The starting design is a helical minibinder of 93 residues, set against a Dickkopf N-terminal cysteine-rich domain-containing protein from Neocallimastigaceae. All structures and binding changes here come from computation, with nothing measured in the lab.

Target sequence: MVKYKKFFYPSLFLFLITYGYGFVSGEVFNKNKILGMEIKKDKPKNCPSYSDGYSGHSCEYHFYCRGDECSTKDSQSLVKFTNANGEEEKFIPDTCSEFSLENENCTTKHCYGDTECLSNRCVNKTCMVNEASPVMECMNTITYNSQKFKYTPEMYCGKSNHEPCEYDDDCASRNCDPNGYCLDVVMDRVFDQIFYQLFEIGAIVCGIYNEQ

Starting design: NSAFYRKIFYLMALMHNFFMDYIMGEEGVDDADIIDLLEDLAKDPDSPPEAKKYLKQMVPLMKEIEKNGPTPEVVAKLFLKLAQLYMFLKENQ

Modelled complex:
């Protein structure tokens, strides 16, 4: 669609207003393009504005998706999408489950109506999980590739934190806790897996040294 | 804290890949990235002082490897320092 507002070029003031509109429109992404996005190992000093920053290995990304459209959090921790009328709508992407409210002190940005939540469910000023409308997320993680015997970065999409799950792969984080809810990447479990592999590696490394 | 542990997670993954390349006789491809991450973690104000000690000790071992290639002695020393770092962090989670 051509935006004819660009044709008002009589002053720098109008030019800046036009750029503001373009910036807002540029934050919605197609999910299939995100899944095909190359996670570069090169050290770009300047991750894109929609990135969470550089991890020391790659730029980090967290996208929240509605259907085939994905968006990142803005400075107000809201995500934007375009409705059927071409209007931009902002949503609170975070959710709590009843379990996480009671056991993990889960909170979200205050909502005052269901439609403020990406989940479309607001209870007691908190965006709540709605199984009829699960919140989806895409994020890059480092996963073990058993064919290469290496950890490699990949973009993965799944349910957002606190959504109900049965398997780790249901969750964007690939972490379905024993109580049946998606949680953030669990450093303890990943630490233990890497350490277990390092224990086996240590036996080989020390064996090579001792053969000297 | 969560930023620190995320960087530590990436360090552990890169070190795993390094040791696998070494034992398979393959050339490491991430040596410079490991050095940069070690140095970044060693100067990070959120890094515990004892962790910084191990991280700083790993830097010259990795630089030796990058410059002159891996030797069994240097790689074994590097592994032991990584294990000390891990055990400290695990005990203090």
């Amino acid at each position: 669609m051509v935006k004819y507002k660009k044709f008002f070029y009589p002053s720098l003031f109008l030019f800046l207003i036009t750029y503001g509109y373009g910036f807002v429109s540029g934050e919605v992404f197609n999910k299939n393009k995100i899944l095909g996005m190359e996670i570069k190992k090169d050290k770009p000093k300047n991750c894109p504005s929609y990135s969470d920053g550089y991890s020391g290995h790659s730029c980090e990304y967290h996208f929240y998706c509605r259907g085939d459209e994905c968006s990142t959090k803005d400075s107000q921790s809201l995500v934007k999408f375009t409705n059927a009328n071409g209007e931009e709508e902002k949503f609170i992407p975070d959710t709590c489950s009843e379990f996480s409210l009671e056991n993990e002190n889960c909170t979200t940005k205050h909502c005052y109506g269901d439609t403020e939540c990406l989940s479309n469910r607001c209870v007691n000023k908190t965006c709540m999980v709605n199984e009829a409308s699960p919140v989806m997320e895409c994020m890059n993680t480092i996963t073990y590739n058993s064919q290469k015997f290496k950890y490699t970065p990949e973009m993965y999409c799944g349910k957002s934190n606190h959504e109900p799950c049965e398997y780790d792969d249901d969750c964007a984080s690939r972490n379905c806790d024993p109580n049946g809810y998606c949680l953030d990447v669990v450093m303890d479990r990943v630490f233990d897996q890497i350490f277990y592999q390092l224990f086996e590696i240590g036996a080989i490394v020390c064996g090579i040294y001792n053969e000297q | 804290n969560s930023a620190f542990y995320r960087k530590i997670f990436y360090l552990m993954a890169l070190m795993h890949n390094f040791f696998m390349d070494y034992i398979m006789g393959e050339e490491g491809v991430d040596d410079a990235d490991i050095i940069d991450l070690l140095e970044d973690l060693a100067k990070d104000p959120d890094s515990p002082p004892e962790a910084k000690k191990y991280l700083k000790q790993m830097v010259p071992l990795m630089k030796e490897i990058e410059k002159n290639g891996p030797t069994p002695e240097v790689v074994a020393k590097l592994f032991l320092k990584l294990a000390q770092l891990y055990m400290f962090l695990k005990e203090n989670q």

The binder's first and fourth helices lie along a largely hydrophobic target helix, whose exposed face includes F191, I194, F195, L198, I201, V205 and Y209. The first helix also reaches target strands bearing I142, K150 and Y151, and a loop around H57. This design is the running best until a trial improves on it.

The first trial is A13F/H16M. Both original residues touch the target's Y151, with A13 also against I142 and H16 hydrogen-bonded to Q197. The binder's predicted grip loosens. F13 reaches the target's V190 and I194, and M16 meets I194 and I201, but the hydrogen bond is gone and nearby contacts shift. The added hydrophobic bulk may not make up for that disturbance.

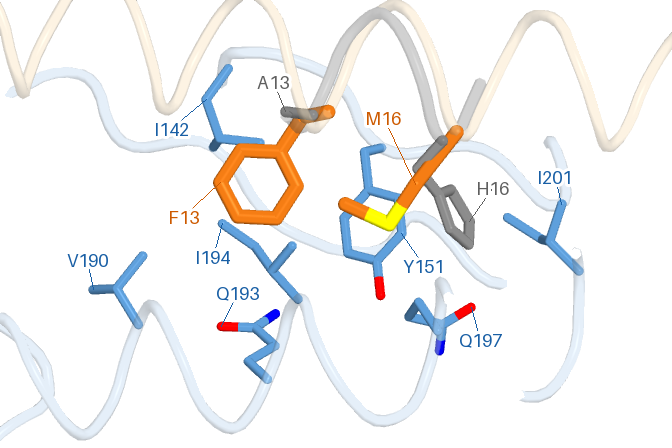
A13F and H16M near the target's I142, Y151, I194 and Q197, with old side chains gray, new ones orange and target residues blue. Throughout, dashed lines are the polar contacts of just the one model drawn; a bond that most other predictions lack is treated as absent in the text.

Next comes L14F/N17Q. L14 rests on the target's H57, while N17 lies against K150 and Y151 and hydrogen-bonds to the Y151 backbone. Predicted affinity is lost as a result. The model cannot place the binder reliably, so there are no new contacts to read. Glutamine may be too long for the backbone bond, though the phenylalanine could also be responsible.

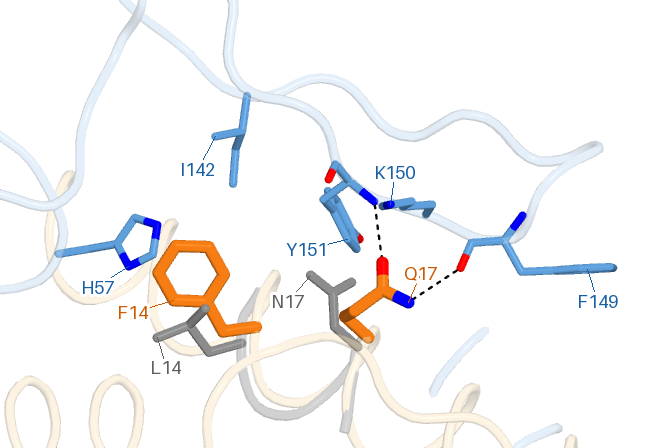
L14F and N17Q beside the target's H57, K150 and Y151.

N17E/I23M pairs an acid at that strand contact with a replacement for I23, which touches the target's I204 and V205. Applied to the running best, it is predicted to disfavor binding. M23 adds the target's I201, and E17 forms a salt bridge with K150. However, the backbone bond disappears, as does the binder's D21 bridge to the same lysine. Glutamate seems to take over an existing charge pair while giving up a hydrogen bond.

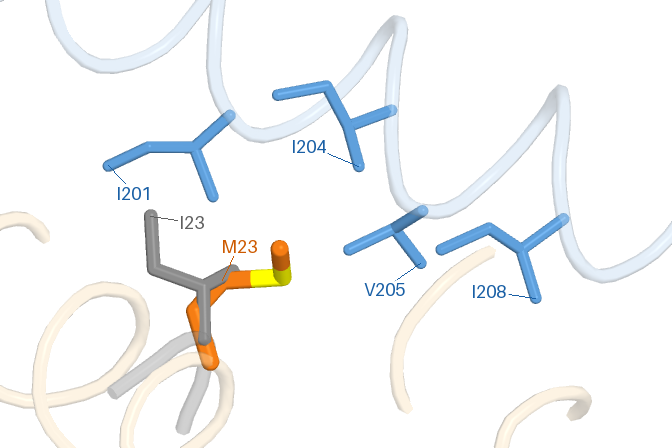
I23M among the target's I201, I204, V205 and I208.

In D36N/E73A, D36 has no lasting target contact and E73 leans on the target's Y209. The modelled grip stays about as it was. N36 is likewise unengaged and A73 still touches Y209, suggesting that neither acid contributes much here.

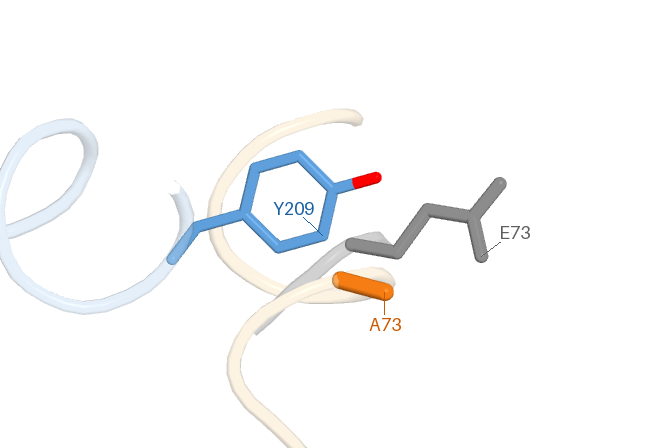
E73A next to the target's Y209.

A13D/H16Y changes the two residues resting on the target's Y151, including the histidine bonded to Q197. A great deal of predicted affinity is lost, and no dependable pose emerges. Burying aspartate near the target's I142 and Y151 would be costly, since a charge must shed its water, but this trial cannot separate that from the tyrosine's effect.

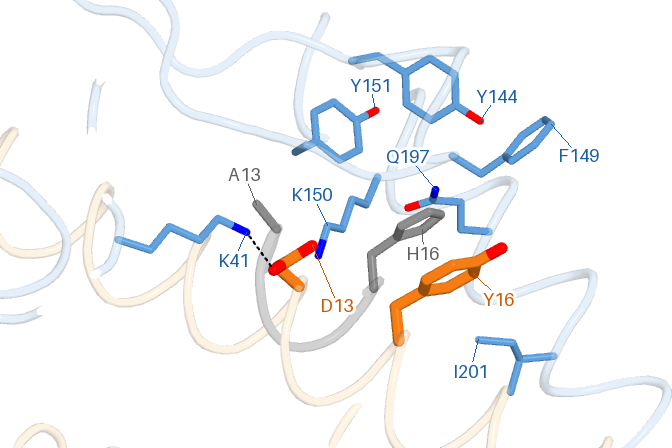
A13D and H16Y with the target's Y144, K150, Y151 and Q197.

F9Y/A32S alters a ring nestled among the target's I142, M187, V190 and I194, plus an alanine that grazes K43. The pair is roughly binding-neutral in the model. Y9 keeps only M187, and S32 makes no persistent contact. The phenylalanine's extensive packing may be worth less than it looks.

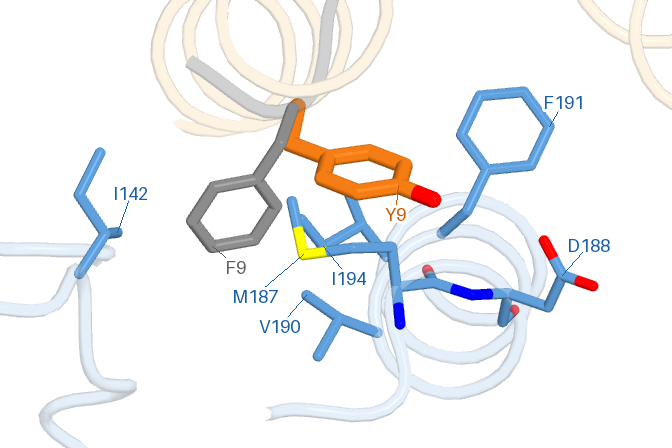
F9Y amid the target's I142, M187, V190 and I194.

With N17H/V29W, the changes fall on the asparagine bonded to the target's Y151 backbone and a loop valine that brushes K41. The predicted grip loosens, leaving the binder's position uncertain. Histidine may not reproduce the amide's geometry, although the bulky tryptophan is another suspect.

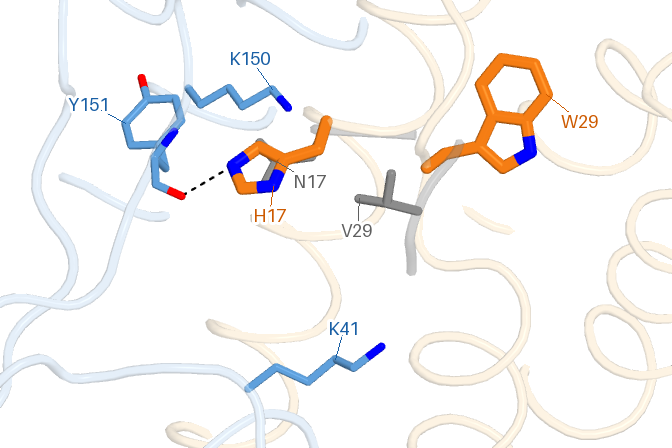
N17H and V29W near the target's K41, K150 and Y151.

I8V/V29T trims I8, which sits on the target's F191, and makes the valine near K41 polar. Computed affinity is neither gained nor lost to any clear degree. V8 still meets F191, though the binder's L89 no longer does, and T29 has no regular partner. A smaller branched side chain appears sufficient at position 8.

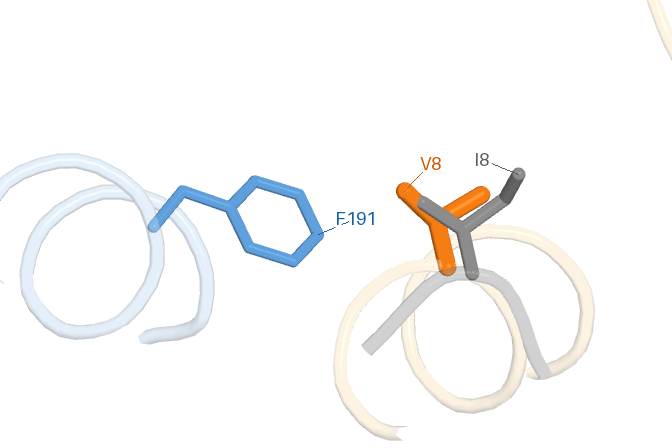
I8V against the target's F191.

P72Y/A76Y works on the fourth helix, where P72 touches the target's I208, Y209 and Q212, and A76 touches Y209. The model finds that it disfavors binding. Y72 contacts the target's V205 and Y209, while Y76 meets C206 instead. Small residues probably let these helices approach in a way that two large rings do not.

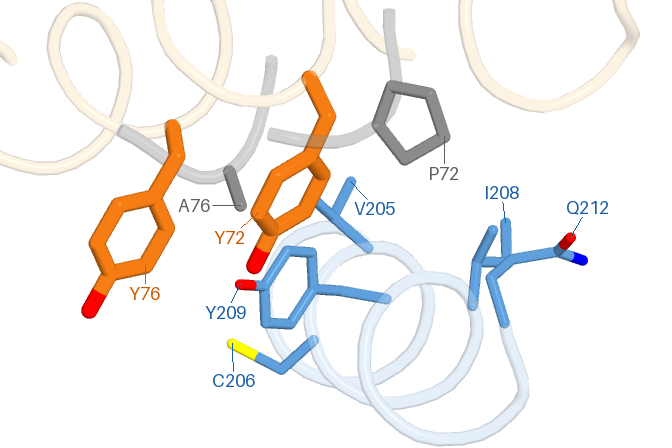
P72Y and A76Y along the target's V205, C206, I208, Y209 and Q212.

N17L/M20F replaces the asparagine on the target's Y151 and the methionine on I201. The predicted grip is loosened sharply, with no trustworthy pose. Leucine resembles asparagine in size but its side chain cannot hydrogen-bond, a plausible cause, though F20 may also crowd the interface.

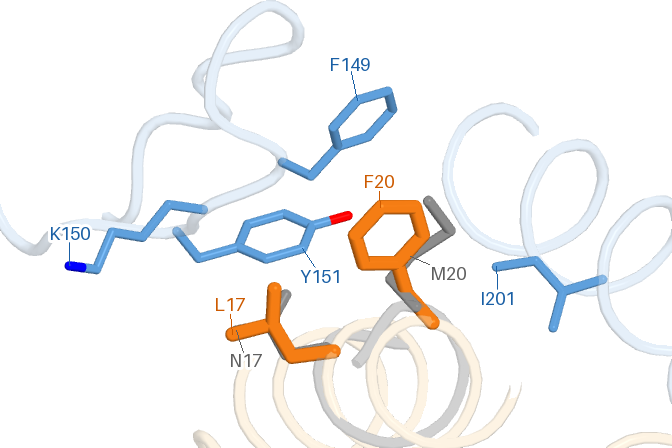
N17L and M20F by the target's F149, K150, Y151 and I201.

F19K/E73Q changes F19, which covers the target's L198 and I201, and the glutamate on Y209. Expected affinity hardly moves. K19 retains L198 and hydrogen-bonds to the target's Q197 backbone, while Q73 drifts out of contact. Lysine's hydrocarbon stem and polar tip may together stand in for the ring.

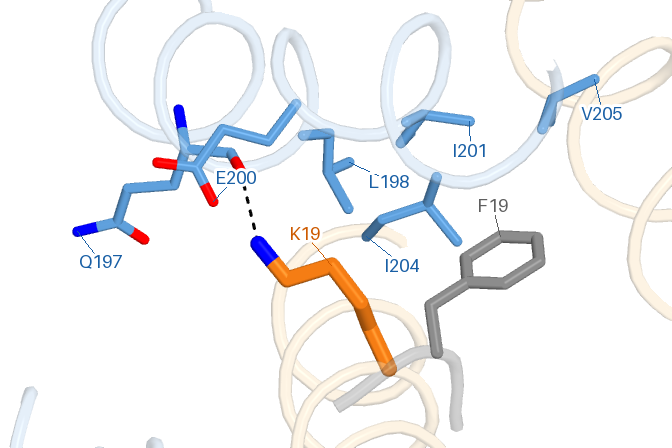
F19K beside the target's Q197, L198 and I201.

At the binder's C-terminus, K90R/Q93G alters a salt bridge to the target's D192 and a hydrogen bond to D188. It is about binding-neutral in the prediction. R90 preserves the bridge and G93 gives up the bond, so either basic residue seems to serve, and the terminal contact looks dispensable.

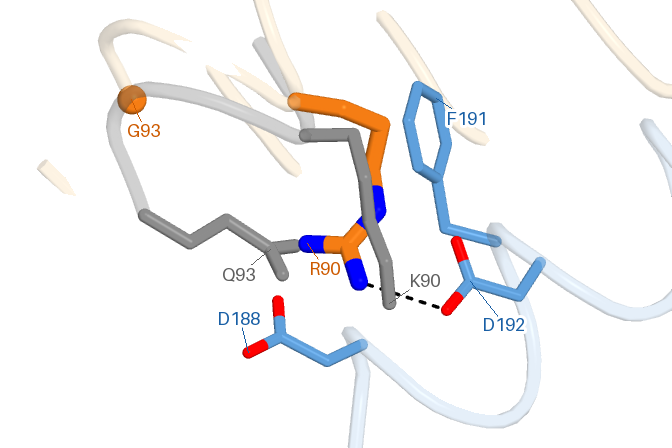
K90R and Q93G with the target's D188, F191 and D192.

N17W/E73I revisits the contacts with the target's Y151 backbone and Y209. The modelled grip becomes far looser, and the binder finds no convincing placement. Position 73 has already tolerated alanine and glutamine, making tryptophan the likelier culprit. Every replacement of N17 has accompanied a predicted loss, though always alongside another change.

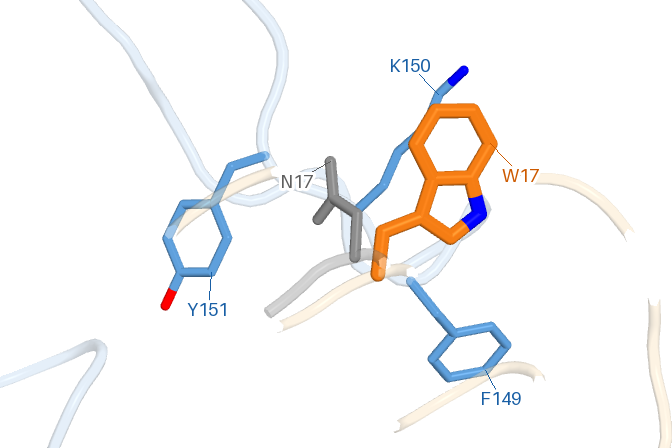
N17W facing the target's F149, K150 and Y151.

F9Q/H16Y replaces the ring among the target's I142, M187, V190 and I194, and the histidine against Y151 and Q197. Predicted affinity is gained, and this becomes the running best. Q9 touches the target's M187 and V190. Y16 hydrogen-bonds to Y144 and packs against it, Y151, Q197 and L198, while the binder's Y10 picks up H57 and a hydrogen bond to N140. Tyrosine's longer reach may tie the target's strands and helix together, though the two changes share the credit. Its presence here also points to A13D as the earlier problem in A13D/H16Y.

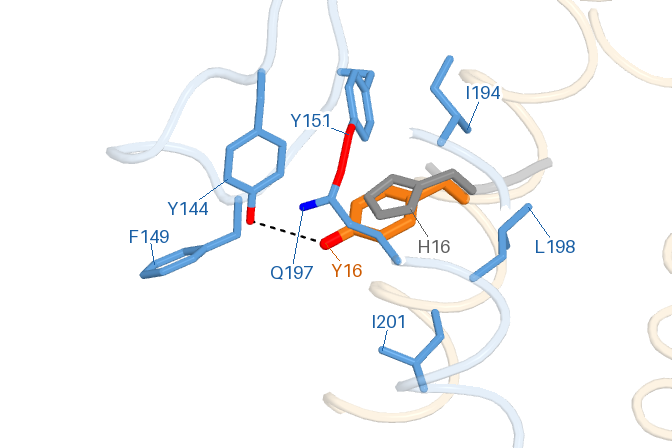
H16Y among the target's Y144, Y151, Q197 and L198.

L14M/A83V changes the leucine on the target's H57 and an alanine just short of firm contact with F195. Applied to the running best, it favors binding in the model and is carried forward. M14 keeps H57 and V83 now packs against F195, although the binder's Y10 loses its bond to N140. Valine plausibly fills a small hydrophobic gap, but methionine may contribute too.

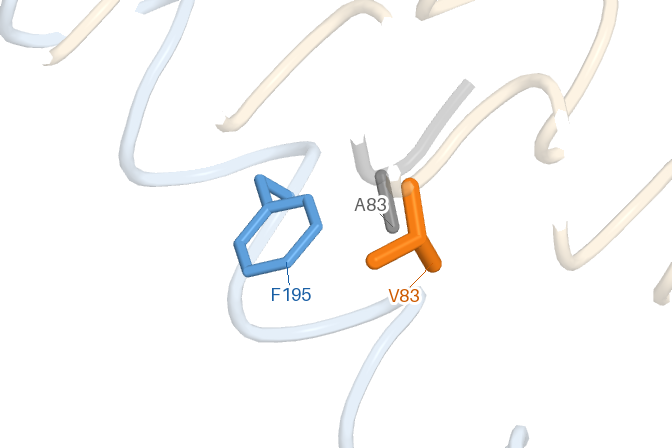
A83V next to the target's F195.

A3K/M12F involves A3, which stays clear of the target, and M12, which lies across the target's F191, I194, F195 and L198. The predicted grip is essentially unchanged. K3 finds no partner, and F12 keeps all of these contacts but I194. The patch seems to accept either large hydrophobic side chain.

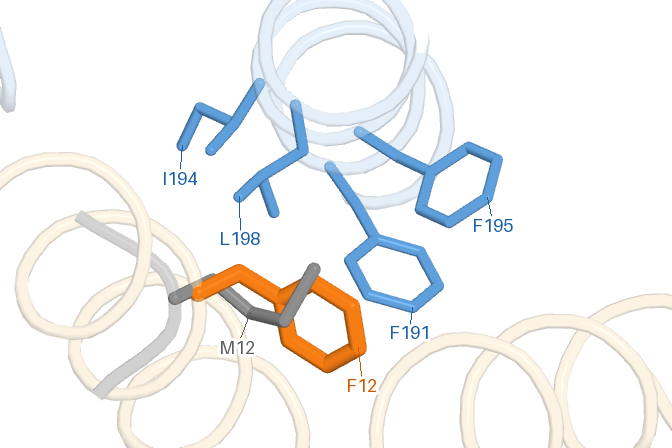
M12F over the target's F191, I194, F195 and L198.

Q9F/Y16H restores two starting residues. In the running best, Q9 hydrogen-bonds to the target's M187 backbone and Y16 to Y144. Predicted affinity is lost by a wide margin. F9 recovers its hydrophobic neighbors and H16 touches the target's Y151, Q197 and I201, but both bonds vanish, and the binder's F19 and I23 slip off V205. This supports the value of Q9 and Y16 as a pair, even with M14 and V83 present.

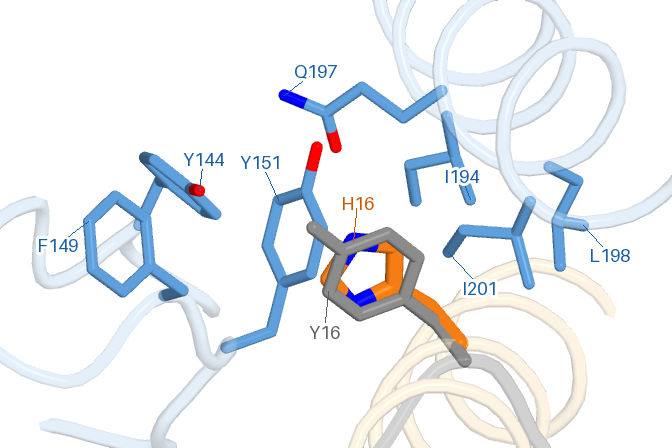
Y16H near the target's Y144, Y151, Q197 and I201.

The best design overall carries F9Q/L14M/H16Y/A83V. It is predicted to bind far better than the start, with a confidently modelled interface.

Final design: NSAFYRKIQYLMAMMYNFFMDYIMGEEGVDDADIIDLLEDLAKDPDSPPEAKKYLKQMVPLMKEIEKNGPTPEVVAKLFLKLVQLYMFLKENQ

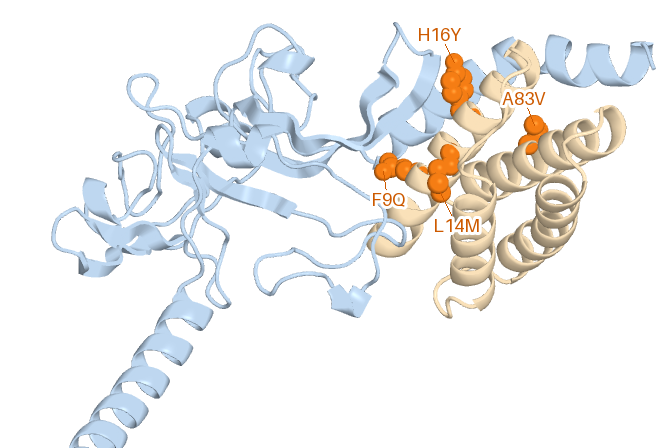
The final complex, with the target pale blue, the binder pale orange and side chains that differ from the start as orange spheres.

For this target, the predictions favor a hydrophobic face bordered by well-placed hydrogen bonds. Binder residues M12, F79, V83 and Y86 cover the target helix from F191 to V205, with methionine or phenylalanine serving at 12. Along the edge, the favored set is Q9 for the target's M187 backbone, Y16 for Y144 and N17 for the Y151 backbone. M14 and Y10 meet the target's H57 loop, and D21 and a basic residue at 90 complement its K150 and D192.

Binder positions 3, 8, 19, 32, 36, 73 and 93 look more forgiving. Bearing in mind that every change was tested in a pair, the predictions argue against replacing N17, putting bulk or negative charge at 13, or placing large rings at both 72 and 76.